The target is the bacterial (NiFe) hydrogenase maturation protein HypC, with the sequence: MCLAIPAKVVTIDRSMAKVDMMGNERVVSIDLVPEVTIGEYVLVHAGFAIGIIDAESAKETEELLLEVAMAYEEE

The starting antibody Fv, numbered sequentially along VH and along VL, is: VH: EVKLVESGPELKKPGETVKISCKASGFTSTLYTTNWVKQAPGKGLKWMGWIITVIGEPTYADDFKGRFAFSLETSASTAYLQINNLKNEDTATYFCARLNLNQFYFEYWGQGTTLTVSS VL: DIVMTQAPATLSVTPGDRVSLSCRASQSVGRLLYWYQQKSHESPRLLLKYRTKLDSGIPSRFSGSGSGSDFTLTINSVEPEDVGMYYCQNTVGETATFGGGTKLEIK

Co-folded model of the target and the binder:
């Protein structure tokens, strides 16, 4: 499990958000980043959005994490 | 200027406690871990663990679960490494280093704190 | 967790030599592989990130290669100021494991 995983905010309901985390839907707390808006990217750790990051940074991080996951899998 | 400045050298006896500080300045983001790295005399770098700057959550490497504690003083932009019940094998240089949470490398390093533990 | 193995432990060279330092990970680490230099009595500094990308201000005589679990740091033409320790590191998962290091020295 990685320390922090980028995710795109899809919907917000009070203190919770549905996010697209590398192609998978997850529900995370946004208590730590209440200013976040739909369409922004966050870093997720242990079910919490811990900070807002720009889309370019999120994409780069996703690519790094996908390469580790794909390299680890045997096809 | 972005930098990490650690506290000065420590000379201690076995059984005592030490608290090493790492003050951050010039950082504009809180999306870092602060890491502690041990280097015993003549030895390599050994990662001790990290603390997530934004939430203060520590993670310890297996060899450092016990007598070691990481903490933060956010108002002073300072991280701490505390070592309880000091042993001779704790003699080492201790570095703090910051890893950016979306880049995953140690971008900034403190200058190191030398700790000598002897009877 | 991931064990990082570096070889050789010591490398004695003449200025101008082309040298290669080996790093092997016990499992694949993707691009989460980094190289650090530590000169005597100094803090480590980042040389290469993501296997091959030079950090800002690092001379172009340094280069990185490899994939999967086998990686190489190459110094195209060693200079006297390159004396020191070289460490590889991965940051896969929630750990940050270093290799044992390679000492580079001038004959």
């Amino acid at each position: 499990m990685c320390l922090a995983i980028p995710a795109k905010v899809v919907t917000i309901d009070r203190s919770m958000a549905k996010v697209d985390m590398m192609g998978n839907e997850r529900v995370v707390s946004i208590d730590l980043v209440p200013e976040v808006t739909i369409g922004e990217y966050v870093l997720v750790h242990a079910g919490f959005a811990i900070g807002i990051i720009d889309a370019e940074s999120a994409k780069e991080t996703e690519e790094l994490l996908l390469e580790v996951a794909m390299a680890y899998e045997e096809e | 200027e972005v930098k990490l400045v650690e506290s000065g050298p420590e000379l201690k006896k076995p059984g005592e406690t030490v608290k090493i500080s790492c003050k951050a300045s010039g950082f504009t983001s809180t999306l870092y871990t602060t890491n502690w790295v041990k280097q015993a005399p003549g030895k390599g770098l050994k990662w001790m663990g990290w603390i997530i700057t934004v939430i203060g959550e520590p993670t310890y490497a297996d060899d450092f679960k016990g007598r070691f504690a990481f903490s933060l003083e956010t108002s002073a932009s300072t991280a701490y490494l505390q070592i309880n019940n000091l042993k001779n094998e704790d003699t080492a240089t201790y570095f703090c280093a910051r890893l950016n949470l979306n880049q995953f490398y140690f971008e900034y390093w403190g200058q190191g704190t030398t700790l000598t533990v002897s009877s | 967790d991931i064990v990082m193995t570096q070889a050789p432990a010591t490398l004695s060279v003449t200025p101008g030599d082309r040298v290669s330092l080996s790093c092997r990970a016990s499992q694949s680490v993707g691009r989460l592989l980094y190289w650090y230099q530590q000169k005597s009595h100094e803090s480590p500094r980042l040389l290469l990130k993501y296997r091959t990308k030079l950090d800002s201000g690092i001379p172009s005589r340094f280069s990185g290669s490899g994939s999967g679990s086998d990686f190489t740091l190459t110094i195209n033409s060693v200079e006297p100021e390159d004396v020191g320790m070289y460490y590889c590191q991965n940051t896969v998962g929630e750990t940050a494991t270093f290799g044992g290091g390679t000492k580079l020295e001038i004959k």

All structures and outcomes are computed rather than measured, with the effect of each edit inferred from how favorably the predicted interface is rated.

The first design combines VL R31F with VL G93L and ranks worse than the starting Fv, which remains the reference. In CDR-L1, VL R31 lies against target L64 and forms a salt bridge with target E67. Phenylalanine still contacts both helical residues but cannot pair with the charge. In CDR-L3, leucine trades the glycine's faint contacts with target M1, C2 and L3 for packing against M1. The lost salt bridge is a plausible cost, although either edit could be responsible.

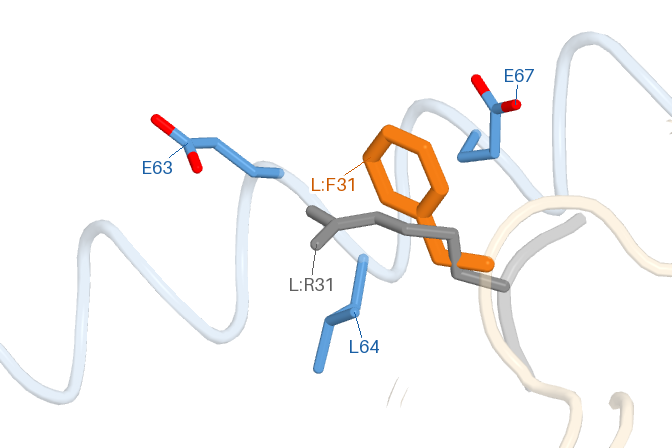
VL R31F, with the old side chain in gray, the new one in orange, and target E63, L64 and E67 in blue. These views use one predicted model apiece and draw its polar contacts as dashes; the discussion ignores those that don't recur across predictions.

VH N102V with VH Q103K, both in CDR-H3, improves predicted binding. Valine keeps the backbone hydrogen bond to target T61, while its packing shifts from target L43 and T61 to S57. Lysine grazes target L64, where glutamine had no steady contact. Farther away, VL S28 gains packing and hydrogen bonding with target E75, so the benefit may involve a small change in how the whole Fv sits. Both edits are carried into the new reference.

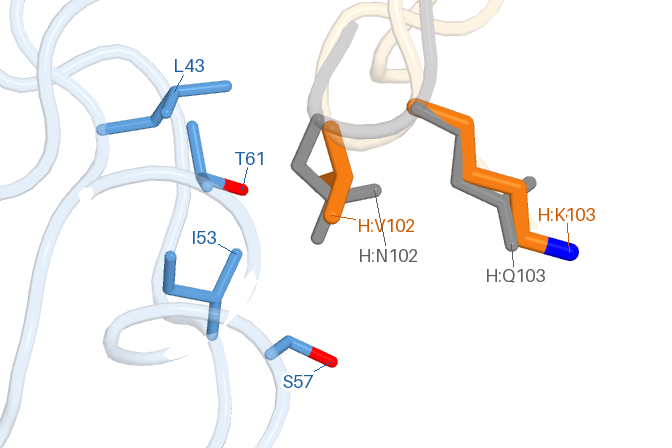
VH N102V and Q103K with target L43, I53, S57 and T61.

Adding VH V54I and VL G93S gives a poorer predicted binder, and neither edit is kept. In CDR-H2, isoleucine rests against the target strand residue I50, whereas valine only skims target L32 and I50. Serine retains a faint contact with target M1 but none with C2 or L3. Any gain from the larger aliphatic side chain may be outweighed by replacing a glycine so close to the target's N-terminus.

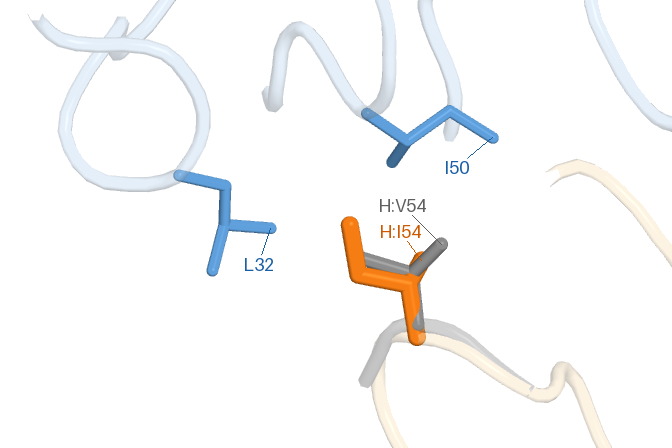
VH V54I with target L32 and I50.

The design carrying VL R31Y and VL G93V ranks far worse than the reference. Tyrosine, like phenylalanine, contacts target L64 and E67 without a salt bridge. Valine gains a hydrogen bond between its backbone and that of target L3, yet VL S28 loses its hold on target A71 and E75. The new bond apparently does not compensate for the losses along CDR-L1.

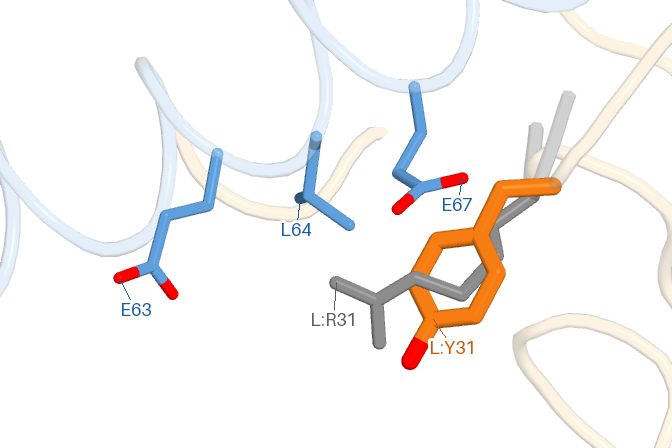
VL R31Y with target E63, L64 and E67.

VH L99Y and VH L101D together reduce predicted binding. In the reference, VH L101 of CDR-H3 sits against target L3 and A4. Aspartate gives up these contacts and only brushes target L43. Tyrosine exchanges a marginal contact with target L3 for packing against M1 and a hydrogen bond to its backbone. VH T33 and W50 also gain contact with target M1, and VH I55 with target H45. Placing a charge beside nonpolar residues probably costs more than these additions return.

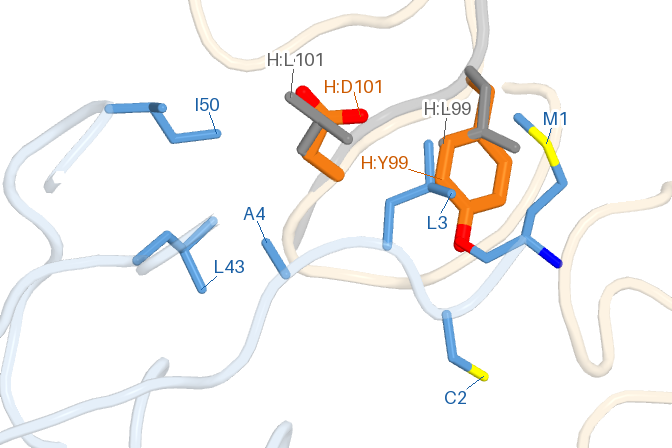
VH L101D and L99Y with target M1, C2, L3, A4, L43 and I50.

In CDR-H2, VH I52F with VH I55L is predicted to be neutral. Phenylalanine preserves the contacts with target L3 and H45 and extends to I50. Leucine settles against target L32 and I50, which the old isoleucine met only lightly, along with H45. This patch seems to accept different hydrophobic shapes without rewarding extra contact, and the reference stands.

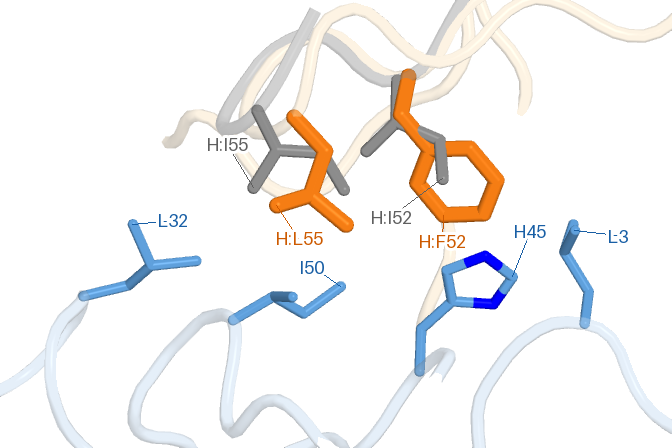
VH I52F and I55L with target L3, L32, H45 and I50.

VH L101F paired with VL G93T is predicted to be strongly deleterious. The aromatic ring keeps target L3 and A4 and reaches L43 and I50, threonine stays in light contact with target M1 and L3, and VL R31 gains a backbone hydrogen bond to target E67. These contacts do not explain the decline. Crowding by the ring and loss of the glycine's flexibility are both possible causes.

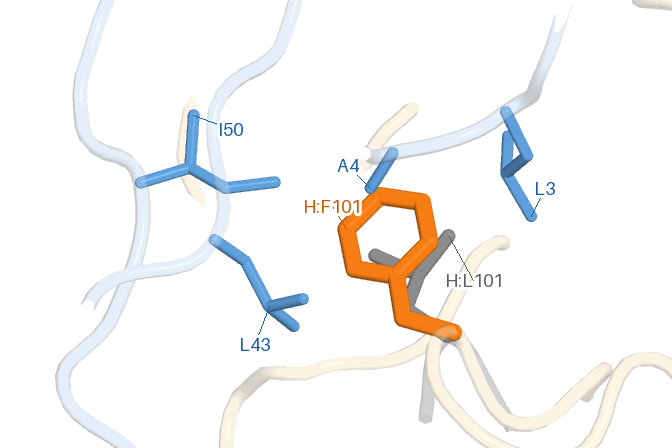
VH L101F with target L3, A4, L43 and I50.

With VH T33F and VH L101N, the Fv is a far poorer predicted binder. In the reference, VH T33 of CDR-H1 just reaches target L3, which VH L101 also contacts along with A4. The edited Fv cannot be placed reliably on the target, so its contacts are unknown. Added bulk at one position and added polarity at the other could each disturb the fit around target L3.

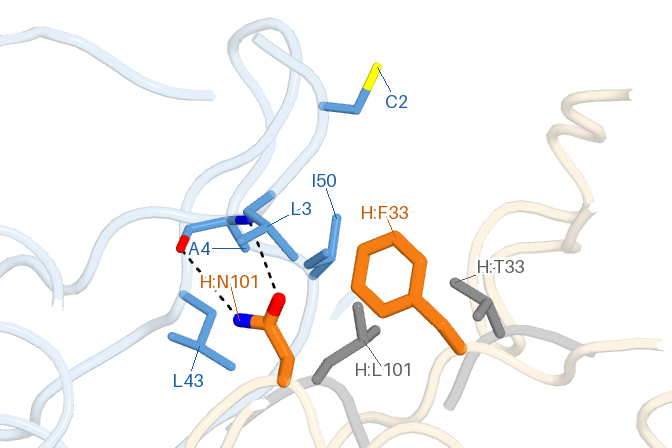
VH L101N and T33F with target C2, L3, A4, L43 and I50.

Predicted binding is sharply reduced by VL R31T with VL L32V. Threonine hydrogen-bonds to target E67, but lacks the arginine's salt bridge and its contact with target L64. Valine meets target L64 and V68 as leucine did. VH F104 picks up target L64, while VL S28 loses target E75. The result suggests that shorter side chains hold this helical surface less well, even when hydrogen bonds form.

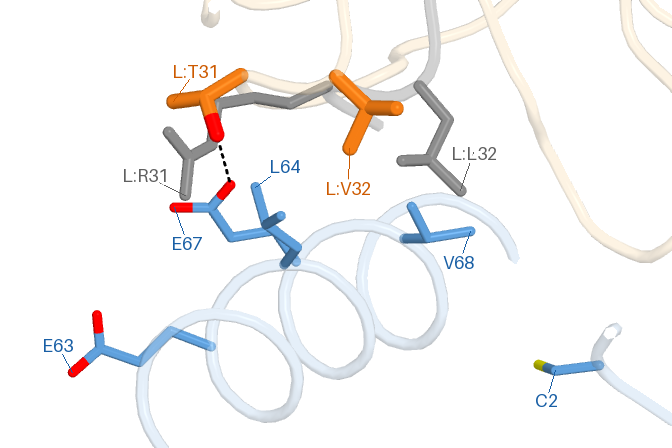
VL R31T and L32V with target C2, E63, L64, E67 and V68.

Combining VH I52F with VL L32M leaves predicted binding essentially unchanged. Phenylalanine again adds target I50 to L3 and H45, and methionine adds target L65 to the leucine's L64 and V68. Both edits keep nonpolar side chains against largely nonpolar surfaces, which may be why they are tolerated. Neither is carried forward.

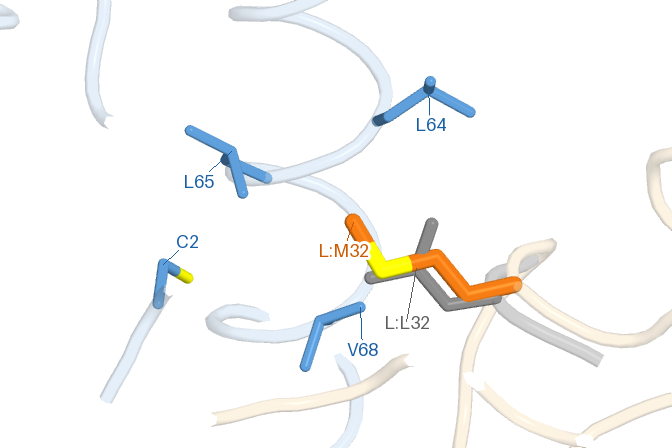
VL L32M with target C2, L64, L65 and V68.

A design with VH F104W and VL S28M ranks about level with the reference. Tryptophan retains the phenylalanine's contacts with target T61 and L65 and spreads to C2 and L64, while VH K103 gains a salt bridge to target E60. Methionine keeps target A71 but gives up the serine's packing and hydrogen bonds with target E75, and VL R31 loses target L64. Gains and losses may cancel, and the reference is retained.

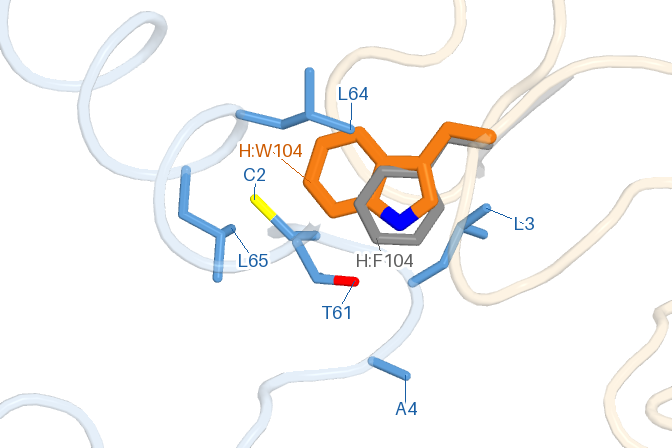
VH F104W with target C2, L3, A4, T61, L64 and L65.

VH T30N with VH F104L is expected to help, and this design becomes the reference. Neither threonine nor asparagine at VH 30, in CDR-H1, contacts the target steadily. At VH 104, leucine only skims target T61, L64 and L65, where phenylalanine lay firmly against T61 and L65. The contacts offer no clear explanation. A smaller side chain might let CDR-H3 settle more easily, but an indirect effect of VH T30N cannot be excluded.

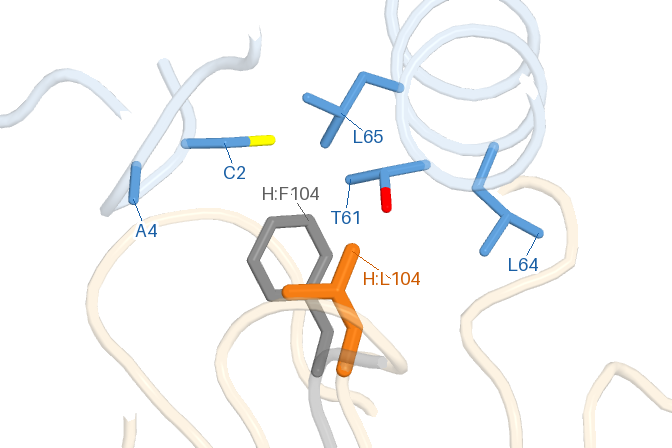
VH F104L with target C2, A4, T61, L64 and L65.

Against this new reference, VL Y50F with VL G93A ranks worse. Removing the hydroxyl from the CDR-L2 tyrosine leaves its contact with target L64 in place. Alanine grazes only target M1, losing the glycine's light contacts with C2 and L3, while VL E94 gains target C2. Even a methyl group may be unwelcome at VL 93, although the missing hydroxyl could also matter.

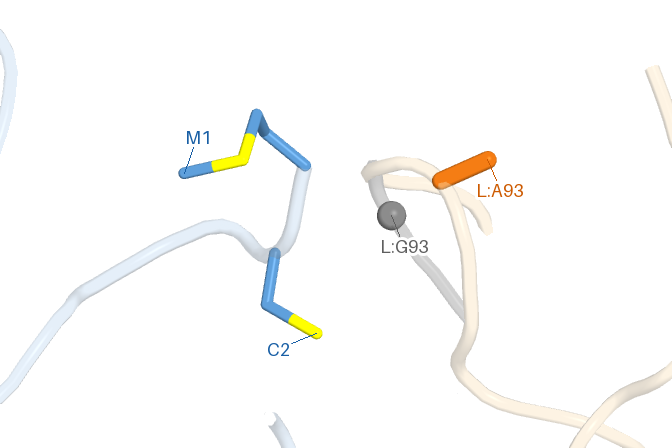
VL G93A with target M1 and C2.

VH L101K and VL V92F are together expected to hurt considerably. The reference residues make nonpolar contacts, VH L101 with target L3 and VL V92 with target V68. No dependable arrangement is predicted for the edited complex. A charge beside target L3, a bulky ring beside target V68, or both could account for this.

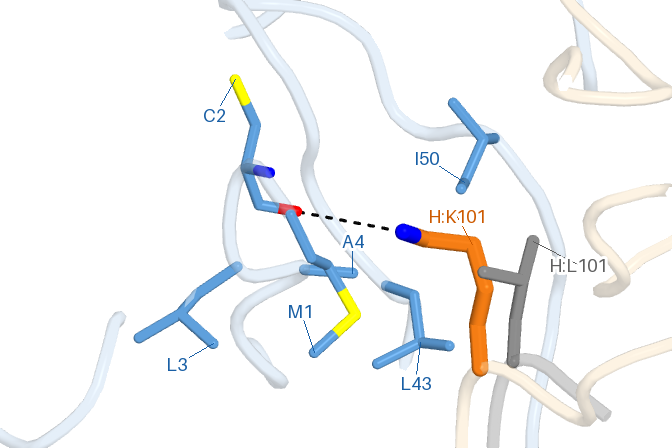
VH L101K with target M1, C2, L3, A4, L43 and I50.

The pairing of VH L104M and VL G93N yields a poorer predicted binder. Methionine has no persistent target contact, giving up the leucine's light touch on target T61, L64 and L65. Asparagine resembles alanine in reaching only target M1, faintly, while VL E94 again gains target C2. The recurrence suggests that a side chain at VL 93 shifts CDR-L3 relative to the target's N-terminus.

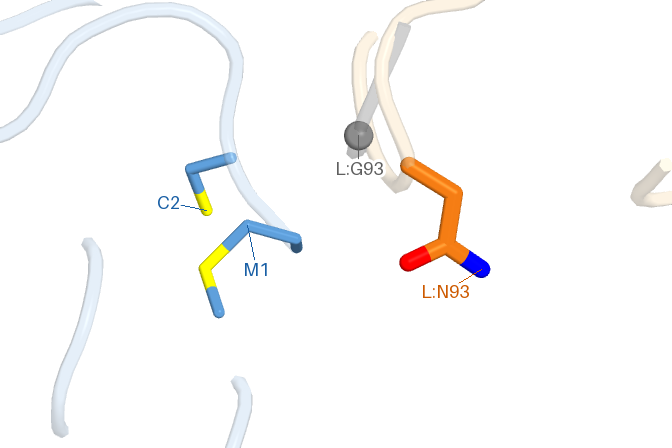
VL G93N with target M1 and C2.

With VL G30W and VL E94T, predicted binding is greatly reduced. Tryptophan presses against target E67 and V68, which the glycine only approached, along with A71. Threonine replaces the glutamate's packing against target L3 with a slight contact to M1. Meanwhile VL S28 loses target A71, and VL L32 and V92 both lose target V68. The large ring may wedge the helix away from its other partners, though the loss at target L3 may contribute too.

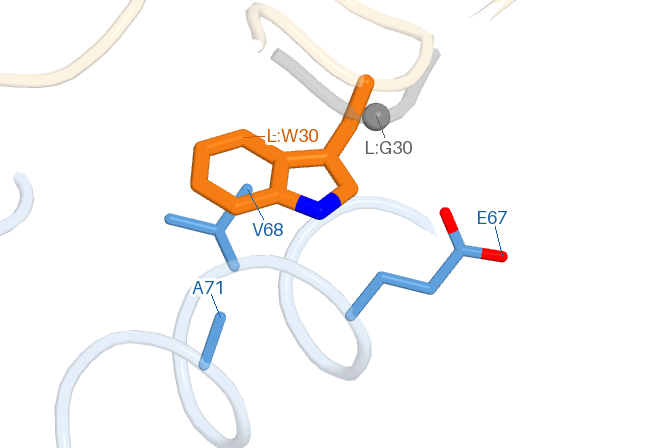
VL G30W with target E67, V68 and A71.

The best design overall carries VH T30N, N102V, Q103K and F104L, with VL unchanged. It ranks far better than the start, and its interface is predicted with confidence. Its sequence is: VH: EVKLVESGPELKKPGETVKISCKASGFTSNLYTTNWVKQAPGKGLKWMGWIITVIGEPTYADDFKGRFAFSLETSASTAYLQINNLKNEDTATYFCARLNLVKLYFEYWGQGTTLTVSS VL: DIVMTQAPATLSVTPGDRVSLSCRASQSVGRLLYWYQQKSHESPRLLLKYRTKLDSGIPSRFSGSGSGSDFTLTINSVEPEDVGMYYCQNTVGETATFGGGTKLEIK

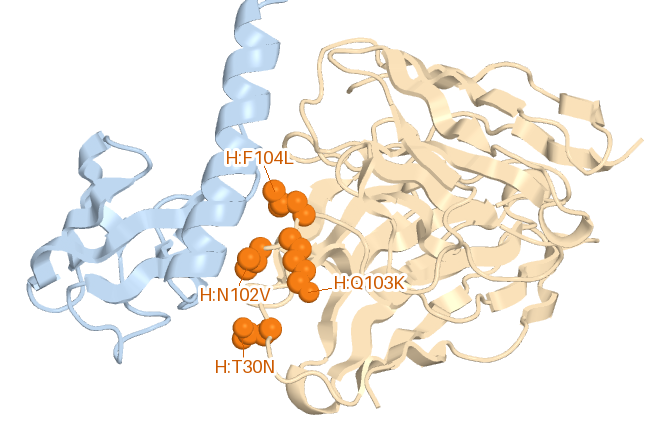
The final complex, with the target in pale blue, the binder in pale orange, and side chains that differ from the start as orange spheres.

Taken together, the predictions favor a binder that meets HypC's N-terminus and strands with mostly hydrophobic side chains. VH W50, I52 and L101, together with VL E94, surround target L3. VH L31 and V54 cover target I50, and VH E57 hydrogen-bonds to target H45. Leucine is the favored choice at VH 101, since designs with charged, polar or aromatic replacements all rank worse, whereas VH 52 and 55 tolerate the other hydrophobic residues tried.

Along the helical surface, the predictions favor arginine at VL 31 for the salt bridge to target E67, and leucine or methionine at VL 32 against target L64 and V68. VL Y50 and V92 share that patch, VL Q27 rests on target Y72, and VL S28 hydrogen-bonds to target E75. In CDR-H3, the preferred combination is valine at VH 102, with its backbone bond to target T61, lysine at VH 103 and leucine at VH 104, accompanied by VH N30.

The predictions argue against any of the side chains tried at VL G93, against losing the charge at VL 31 and, more tentatively, against large rings at VH 33, VL 30 or VL 92. Because every design changes two positions, these preferences are inferences, strongest where a pattern recurs with different partners. Extra contact alone is a poor guide, as several designs enlarge their packing without any improvement in predicted binding.